The starting design is a 117-residue nanobody modelled against the CRISPR-associated protein Csx3 from the TACK group. Every structure and outcome here is a computed prediction, untested by experiment.

Target sequence: MGWNVKFQRFFFPQYTVIYFELGGTITPHILQLVKPPKADGKRGVIISGRGPIWLHSFLAHHYHYCKWVAHHDPRLGAVVVQSHSPDREVGEIIPFDLPKELLED

Starting nanobody: EVQLVESGGGLVQPGGSLRLSCAASGGTLEDDLMGWFRQAPGKEREFVAAIDVDDGKTAYADSVKGRFTISADNSKNTAYLQMNSLKPEDTAVYYCAKDSGNLDSDWGQGTLVTVSS

The predicted pose of the binder on its target:
Amino acid sequence: MGWNVKFQRFFFPQYTVIYFELGGTITPHILQLVKPPKADGKRGVIISGRGPIWLHSFLAHHYHYCKWVAHHDPRLGAVVVQSHSPDREVGEIIPFDLPKELLED
Amino acid sequence: EVQLVESGGGLVQPGGSLRLSCAASGGTLEDDLMGWFRQAPGKEREFVAAIDVDDGKTAYADSVKGRFTISADNSKNTAYLQMNSLKPEDTAVYYCAKDSGNLDSDWGQGTLVTVSS
């Protein structure tokens, strides 16, 4: 059982990408310590990373202030799960892939 | 490579107190989490407490909340676990852990805490 969540933040003209990695199975207690990077409330946010359902739910709730919130599905793209904007609908799939060249080793 | 050395374990009566120390060498604590896990005989290692060294935020397992306090001293590269109101159920080997910058944790060798009459 571990505890480490590493975030990377990328700003694109249309949205912010919040990418995370886990070092292994993590304790839910880490939610009390995790500091997701700030996103831009005037844009949507795409959350990308492999992790437990409760971490994804926590992050989506954390970013509710953004124009819309999407989860990156590697097969589909970014799936919008929340929107405060007429520009994006819940269930919409935004074509998206995170270039591996941007990720830190 | 960061090396972690725990100290302060021992035998204590129920209701007593102990303070564990975890000294880090070969690196700094900045931007990292320091924490304690424990493993009782025949059980899986479980989370006890963690501190974000930069801002002082903490998290505790429910079983120790209100009794244990984690702290860190950056000037000494050391984390501490103050354990009060100890119970027999707290008997375990206590491991210090540090989140390294590469998604792996560094672990100490452990210090034994025995709470017994």

Numbering is sequential along each chain and follows no antibody scheme. The nanobody gathers around the target's W3, touching it with L33 in CDR1, F37 in the framework, A50 in CDR2, and A97 and D99 in CDR3. Binder S105 hydrogen-bonds to that tryptophan, and D99 to the neighbouring target N4. Along a target helix and the loop before it, binder F47 meets T27 and H29, and binder A59 meets Q32 and the target's own L33. Binder D52 and D55 form salt bridges with target K35, while binder L103 rests against target E21 and G23.

Each variant is made from, and compared with, the best design so far, called the parent. All mutations are in the binder.

## Variant 1: S100N

Given S100N, the binder is predicted to bind better. Neither serine nor the longer asparagine keeps a steady target contact at this CDR3 position. Nearby, the backbone of binder D104 gains a hydrogen bond to target N4, and binder D99 comes off target W3. The benefit may be indirect, through the way the loop sits. This variant becomes the parent.

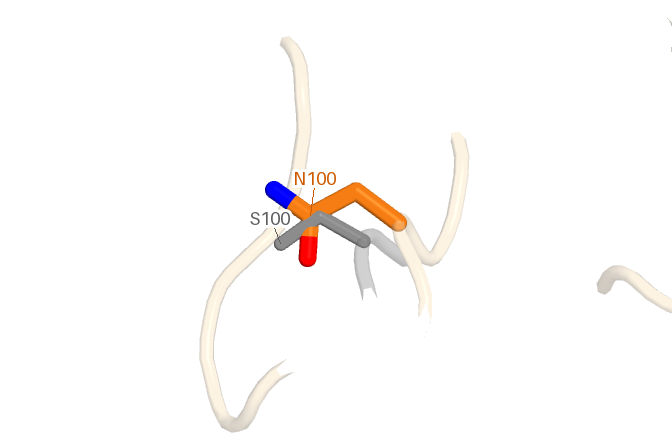
S100N, with the old side chain gray and the new one orange; target residues, blue in the close-ups, are too distant to appear here. Only one of the repeated predictions is pictured each time, with dashes for its possible hydrogen bonds; only those that persist from model to model count as bonds in the text.

## Variant 2: L103D

Against the target, L103D is predicted to perform far worse than the parent. In the parent, this CDR3 leucine lies against target K6 and E21, whereas aspartate finds no lasting partner. The pose shifts: binder L33 reaches target N4, but binder F37 leaves target G2 and the D104 backbone bond disappears. A short, charged group is probably a poor substitute for a nonpolar one beside the acidic E21.

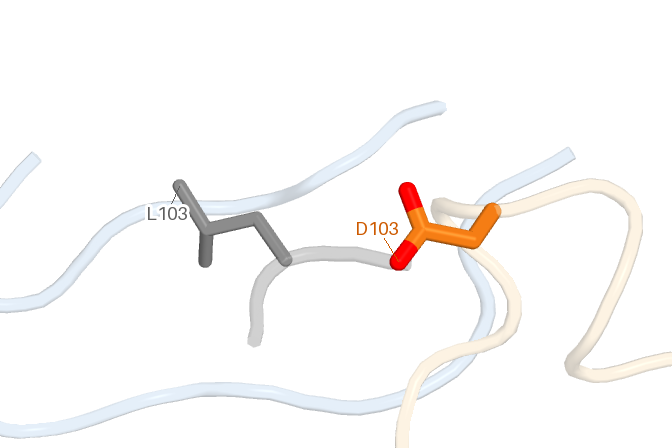
L103D, with the parent laid onto the new pose and no target residue near enough to draw.

## Variant 3: A59R

Under A59R, the modelled interaction is strongly disfavoured. The CDR2 alanine sits against Q32 and L33 of the target helix, and with arginine the binder cannot be placed reliably. A site that suits a methyl group plausibly lacks room for a long, charged side chain.

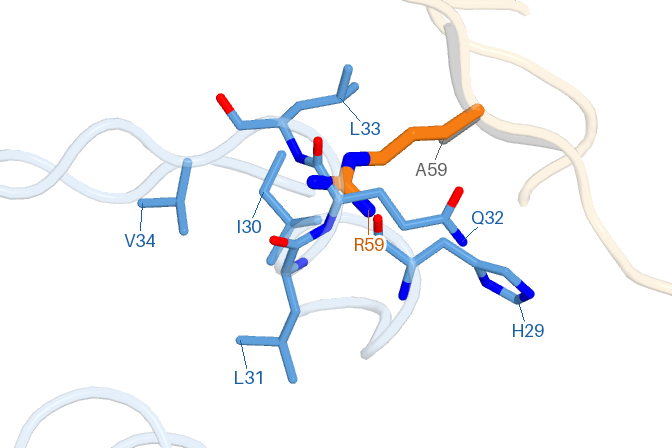
A59R laid onto the parent's pose, beside target residues H29 through V34.

## Variant 4: D104H

Once D104H is introduced, predicted binding stays about the same. The backbone hydrogen bond from this CDR3 position to target N4 goes, histidine makes no steady contact, and binder D99 returns to target W3. That bond therefore looks dispensable, a reason for caution in crediting it with the gain from S100N. The parent keeps D104.

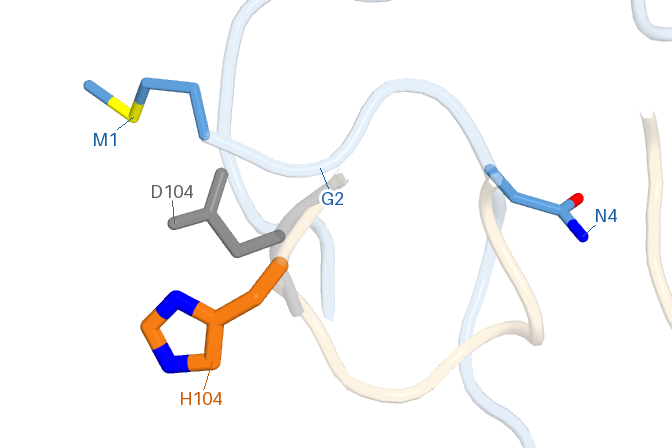
D104H near target M1, G2 and N4.

## Variant 5: L33E+M34L+G35V

With L33E+M34L+G35V, the binder is expected to bind far worse. In the parent's CDR1, L33 contacts target W3 and L33, while M34 and G35 only graze W3. The variant has no dependable pose. Putting glutamate against a hydrophobic patch is a plausible cost, as is crowding from valine, but the three effects cannot be separated.

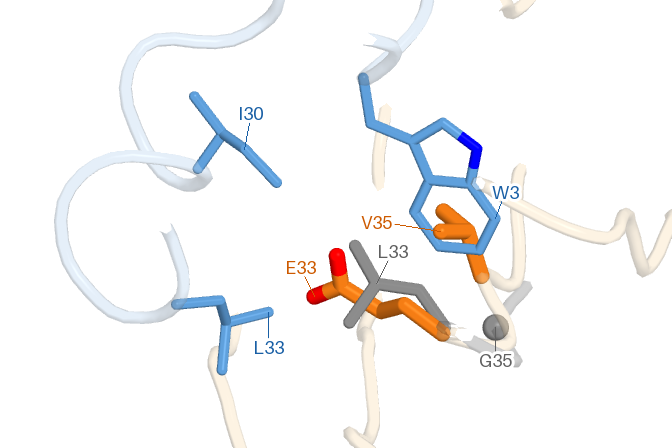
L33E and G35V laid onto the parent's pose, with target W3, I30 and L33.

## Variant 6: G101F+S105Y

The G101F+S105Y variant fares far worse than the parent in the prediction. In CDR3, G101 had only brushed target K6, while S105 hydrogen-bonded to target W3 and N4. With aromatic rings at both sites, no convincing complex emerges. Tyrosine keeps a hydroxyl but carries it much farther out, so it may miss serine's partners; losing the flexible glycine could also be responsible.

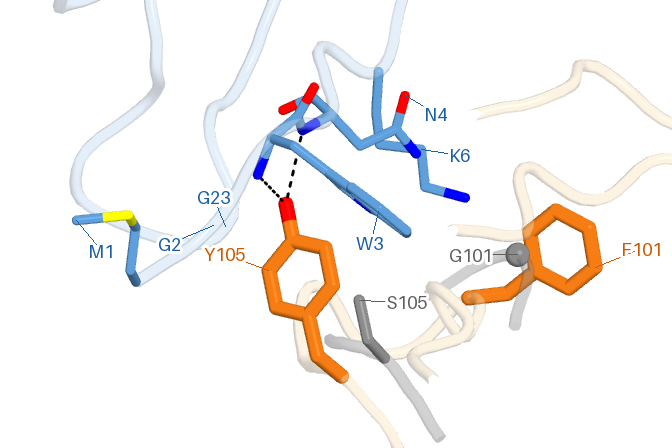
S105Y and G101F with target M1 through N4, K6 and G23.

## Variant 7: K57S+D99W+G101L

Under K57S+D99W+G101L, binding is predicted to be heavily disfavoured. Binder K57 lay at the fringe of target Q32 and L33, and G101 at the fringe of target K6, but D99 held a hydrogen bond to target N4. The new placement is too uncertain to read. Exchanging that small polar partner for tryptophan is the natural suspect, though it is not tested alone.

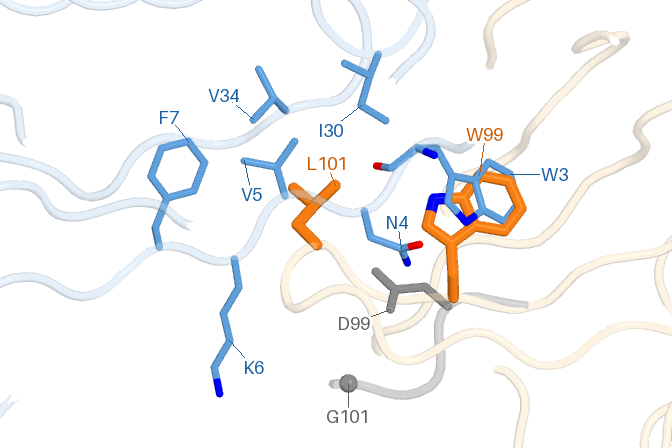
D99W and G101L laid onto the parent's pose, with target W3 through F7, I30 and V34.

## Variant 8: L103Y

Once L103Y is introduced, the computed interaction weakens sharply. Tyrosine keeps leucine's contacts with target K6 and E21, reaches G23 and adds a hydrogen bond to E21. Elsewhere, binder F37 loses target G2, and the D104 backbone loses target N4. The contacts do not explain so large a drop, and they show that a better-connected side chain need not make a better design.

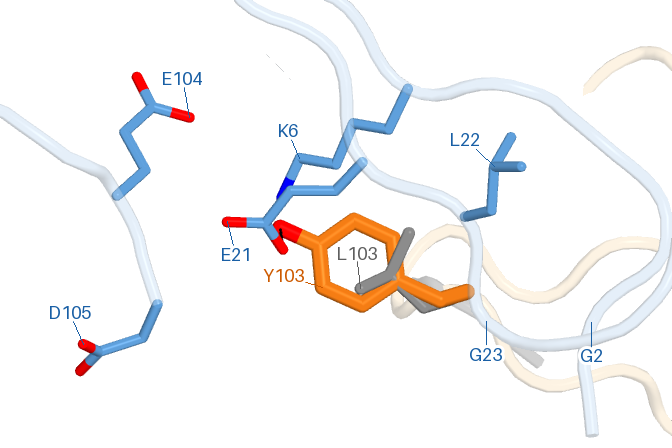
L103Y among target K6, E21, L22 and G23.

## Variant 9: M34F

If given M34F, the binder is expected to bind much as before. Methionine and phenylalanine both only skim target W3 from this CDR1 position, and binder L103 picks up target G23. This position usually points into a nanobody's core, which could explain why a hydrophobic exchange matters little at the interface. The mutation is not kept.

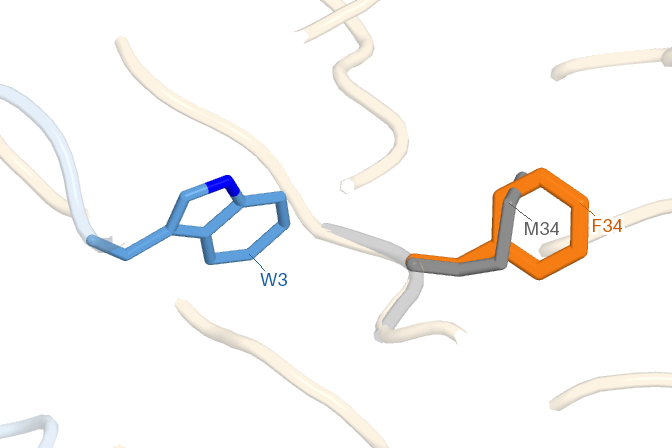
M34F beside target W3.

## Variant 10: D55Y

Against the target, D55Y is predicted to do worse than the parent. The CDR2 aspartate formed a salt bridge with target K35, which the neutral tyrosine scarcely reaches. Binder K57 gains contacts with target Q32 and L33, and D99 settles against target N4, while the F37 contact with target G2 and the D104 backbone bond go. The lost charge pairing is the simplest explanation.

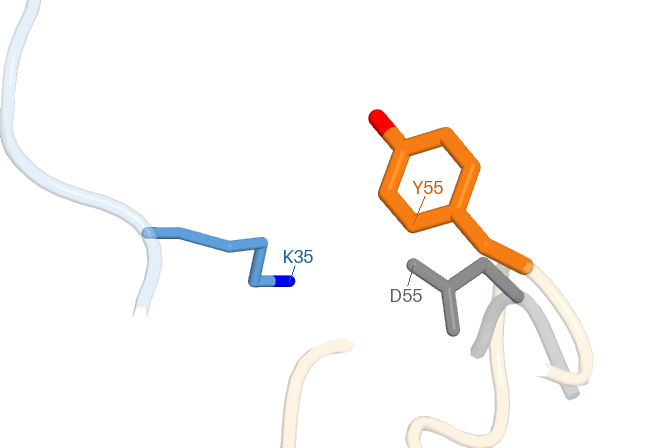
D55Y beside target K35.

## Variant 11: L103P

Under L103P, the predicted interaction is strongly disfavoured. Leucine lay against target K6 and E21, and proline leaves the binder without a trustworthy pose. Proline restricts the backbone and may distort CDR3. Since aspartate and tyrosine also do badly, the site seems to prefer leucine's particular mix of size, flexibility and nonpolar surface.

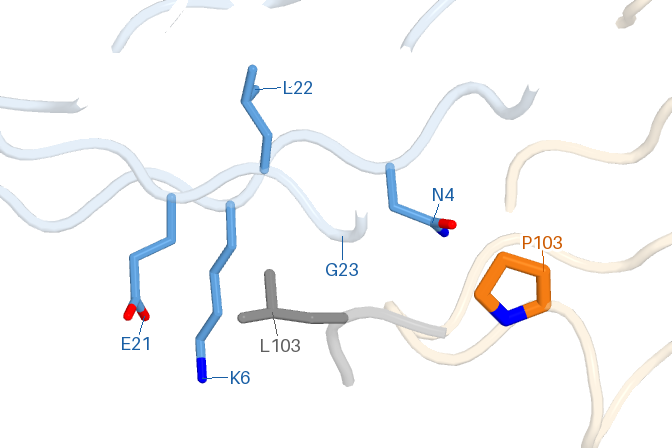
L103P laid onto the parent's pose, with target N4, K6 and E21 through G23.

## Variant 12: N102G+D104T

Once N102G+D104T is introduced, the modelled interaction strengthens. In CDR3, N102 had no steady contact, whereas G102 lightly approaches target N4, V5, K6, E21 and G23. T104 gives up the backbone bond to target N4 and brushes target M1 and G2.

Elsewhere, binder L33 gains target I30, D99 regains target W3, and framework D62 hydrogen-bonds to target H29, although F37 leaves target G2. Glycine may let the loop settle closer, but neither mutation can be credited alone. Both join S100N in the new parent.

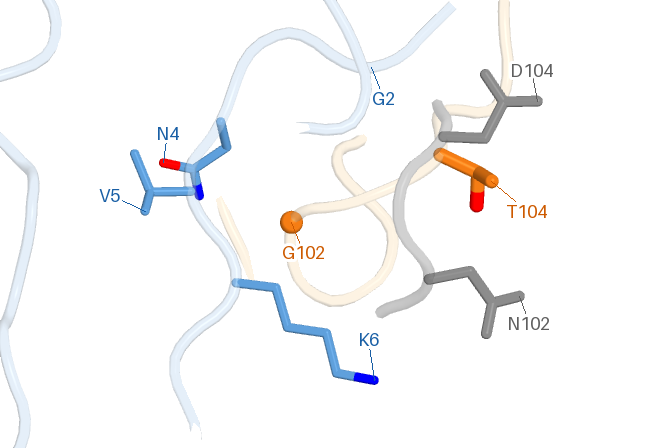
N102G and D104T, with the earlier parent laid onto the new pose, near target G2, N4, V5 and K6.

## Variant 13: D52V

Given D52V, the binder is predicted to bind far worse. This CDR2 position trades a salt bridge with target K35 for nonpolar contact with target L33. Binder D54 now pairs with K35, binder L33 reaches target N4, and S105 bonds to the backbone of target M1, but D62 loses target H29. A substitute salt bridge apparently does not suffice, suggesting that the exact placement of the charge matters.

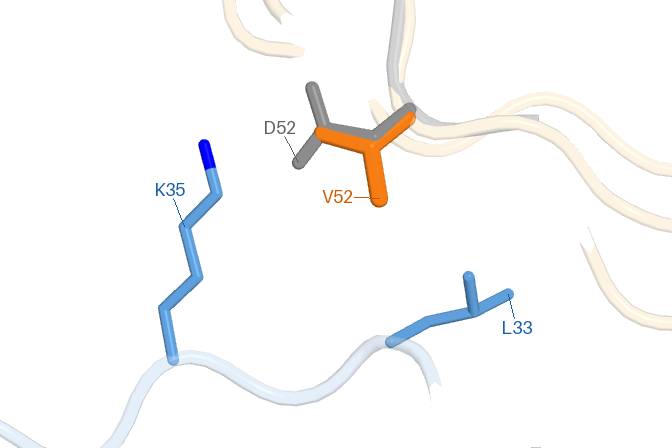
D52V with target L33 and K35.

## Variant 14: D99F

The D99F variant performs far worse than the parent in the model. Aspartate lay against target W3 and N4 and hydrogen-bonded to N4. Phenylalanine holds no steady contact, and the binder adopts a different pose. This single mutation isolates position 99, which appears to need a small polar group even though it neighbours a tryptophan.

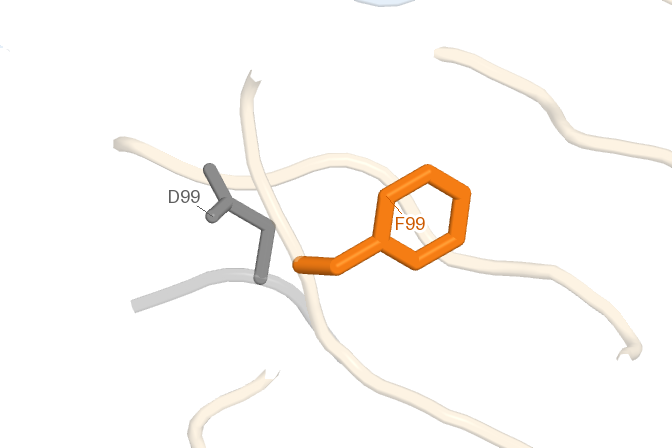
D99F, with the parent laid onto the new pose and no target residue within drawing range.

## Variant 15: L33Y+D99L+G102M

Under L33Y+D99L+G102M, binding is expected to be greatly disfavoured. Binder L33 had fitted against target W3, I30 and L33, D99 had bonded to target N4, and G102 had skirted the surface around target K6. No reliable pose remains. Losing D99 might be enough, given D99F, but the added bulk at the other sites could contribute.

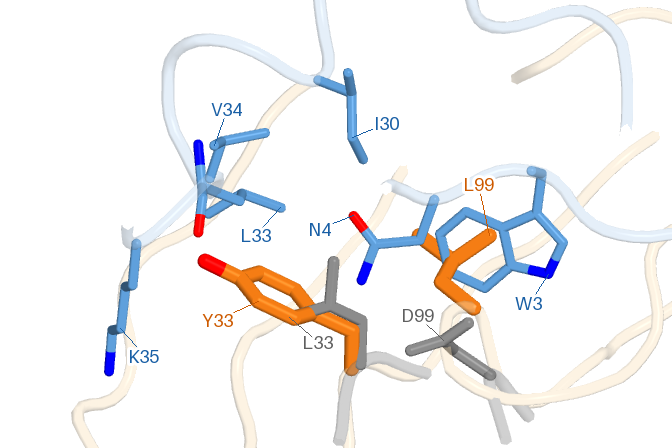
L33Y and D99L laid onto the parent's pose, with target W3, N4, I30 and L33 through K35.

## Variant 16: G102T+T104W

Once G102T+T104W is introduced, predicted binding weakens greatly. Both original residues touched the target only lightly, G102 around N4 to K6 and E21, and T104 at M1 and G2. The variant's placement is uncertain. Light contact need not mean spare room: threonine may restrict the loop, or tryptophan may crowd the target's N-terminus.

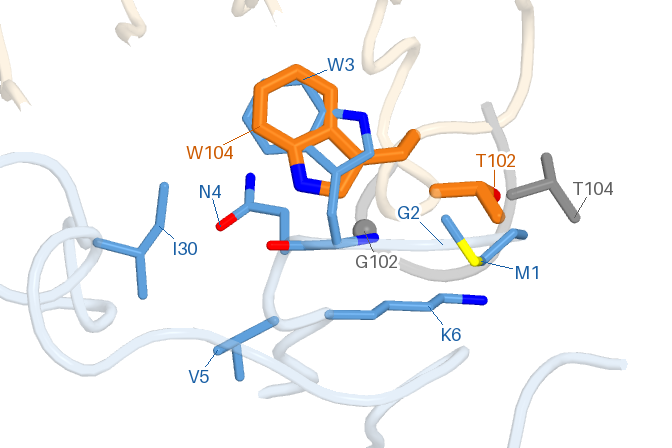
T104W and G102T laid onto the parent's pose, with target M1 through K6 and I30.

## Variant 17: D31N+D54Q+T58S

With D31N+D54Q+T58S, the binder is expected to bind better. Positions 31 in CDR1 and 54 in CDR2 have no steady target contact before or after, and position 58 stays at the edge of target Q32 and L33. The contacts do not explain the gain. Removing two negative charges might help, but that is conjecture. All three mutations are carried forward.

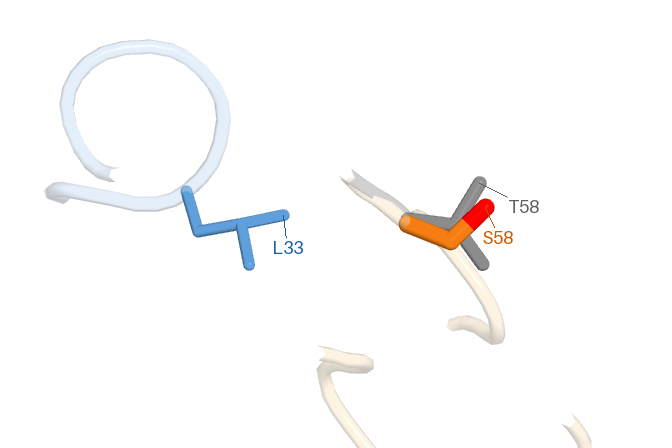
T58S beside target L33.

## Variant 18: A50L+D99I+S105M

Against the target, A50L+D99I+S105M is predicted to perform far worse than the parent. All three original residues engaged target W3, A50 and D99 by close contact and S105 by a hydrogen bond, and D99 also bonded to target N4. The variant yields no credible pose. Larger nonpolar side chains probably crowd the tryptophan while removing polar partners, though their individual shares are unknown.

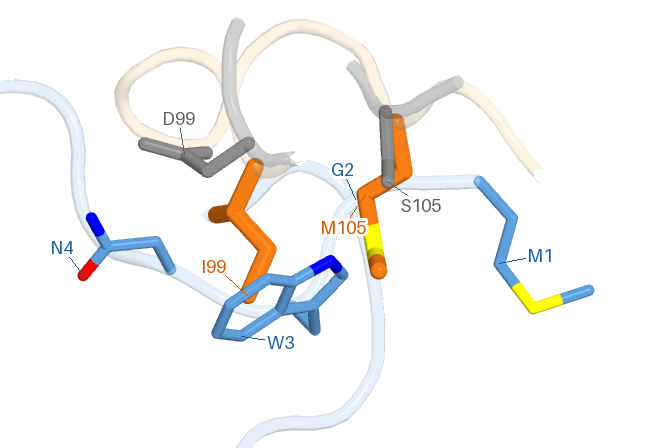
S105M and D99I laid onto the parent's pose, with target M1 through N4.

## The resulting design

The best design overall is variant 17, which carries D31N+D54Q+T58S+S100N+N102G+D104T and is predicted to bind far better than the start.

Final sequence: EVQLVESGGGLVQPGGSLRLSCAASGGTLENDLMGWFRQAPGKEREFVAAIDVQDGKSAYADSVKGRFTISADNSKNTAYLQMNSLKPEDTAVYYCAKDNGGLTSDWGQGTLVTVSS

Its interface is modelled with confidence and retains the original core. Compared with the start, binder K57 adds a hydrogen bond to the backbone of target Q32 and contact with target L33, and binder D62 bonds to target H29. Framework W107 also lies against target W3 and bonds to the backbone of target M1.

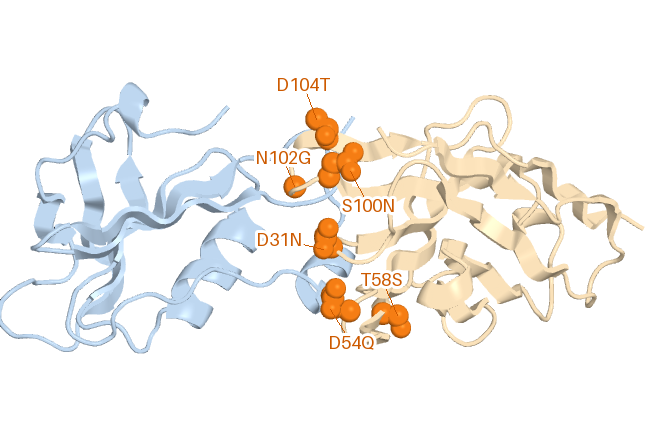
The final complex, with the target pale blue, the binder pale orange and the side chains that differ from the start as orange spheres.

## What this target wants

The predictions favour a close-fitting pocket for target W3, built from binder L33, F37 and W107, the small A50 and A97, and the polar D99 and S105. Within it, the evidence is firmest for aspartate at 99, which also bonds to target N4. Binder L33, A50 and S105 are changed only in combinations, and the others not at all.

Around that pocket, the predictions favour aspartates at binder 52 and 55 for target K35, especially at 52, a small residue at 59 against the target helix, and leucine at 103 against target K6 and E21. Binder F47, K57 and D62 complete the contact along the helix.

The predicted gains come from modest changes to small or neutral polar residues at positions whose side chains have little direct contact. The changes to avoid are adding bulk around target W3 or at binder 59, removing the acids that pair with target K35, and replacing binder L103, even with a residue that appears to offer an extra hydrogen bond.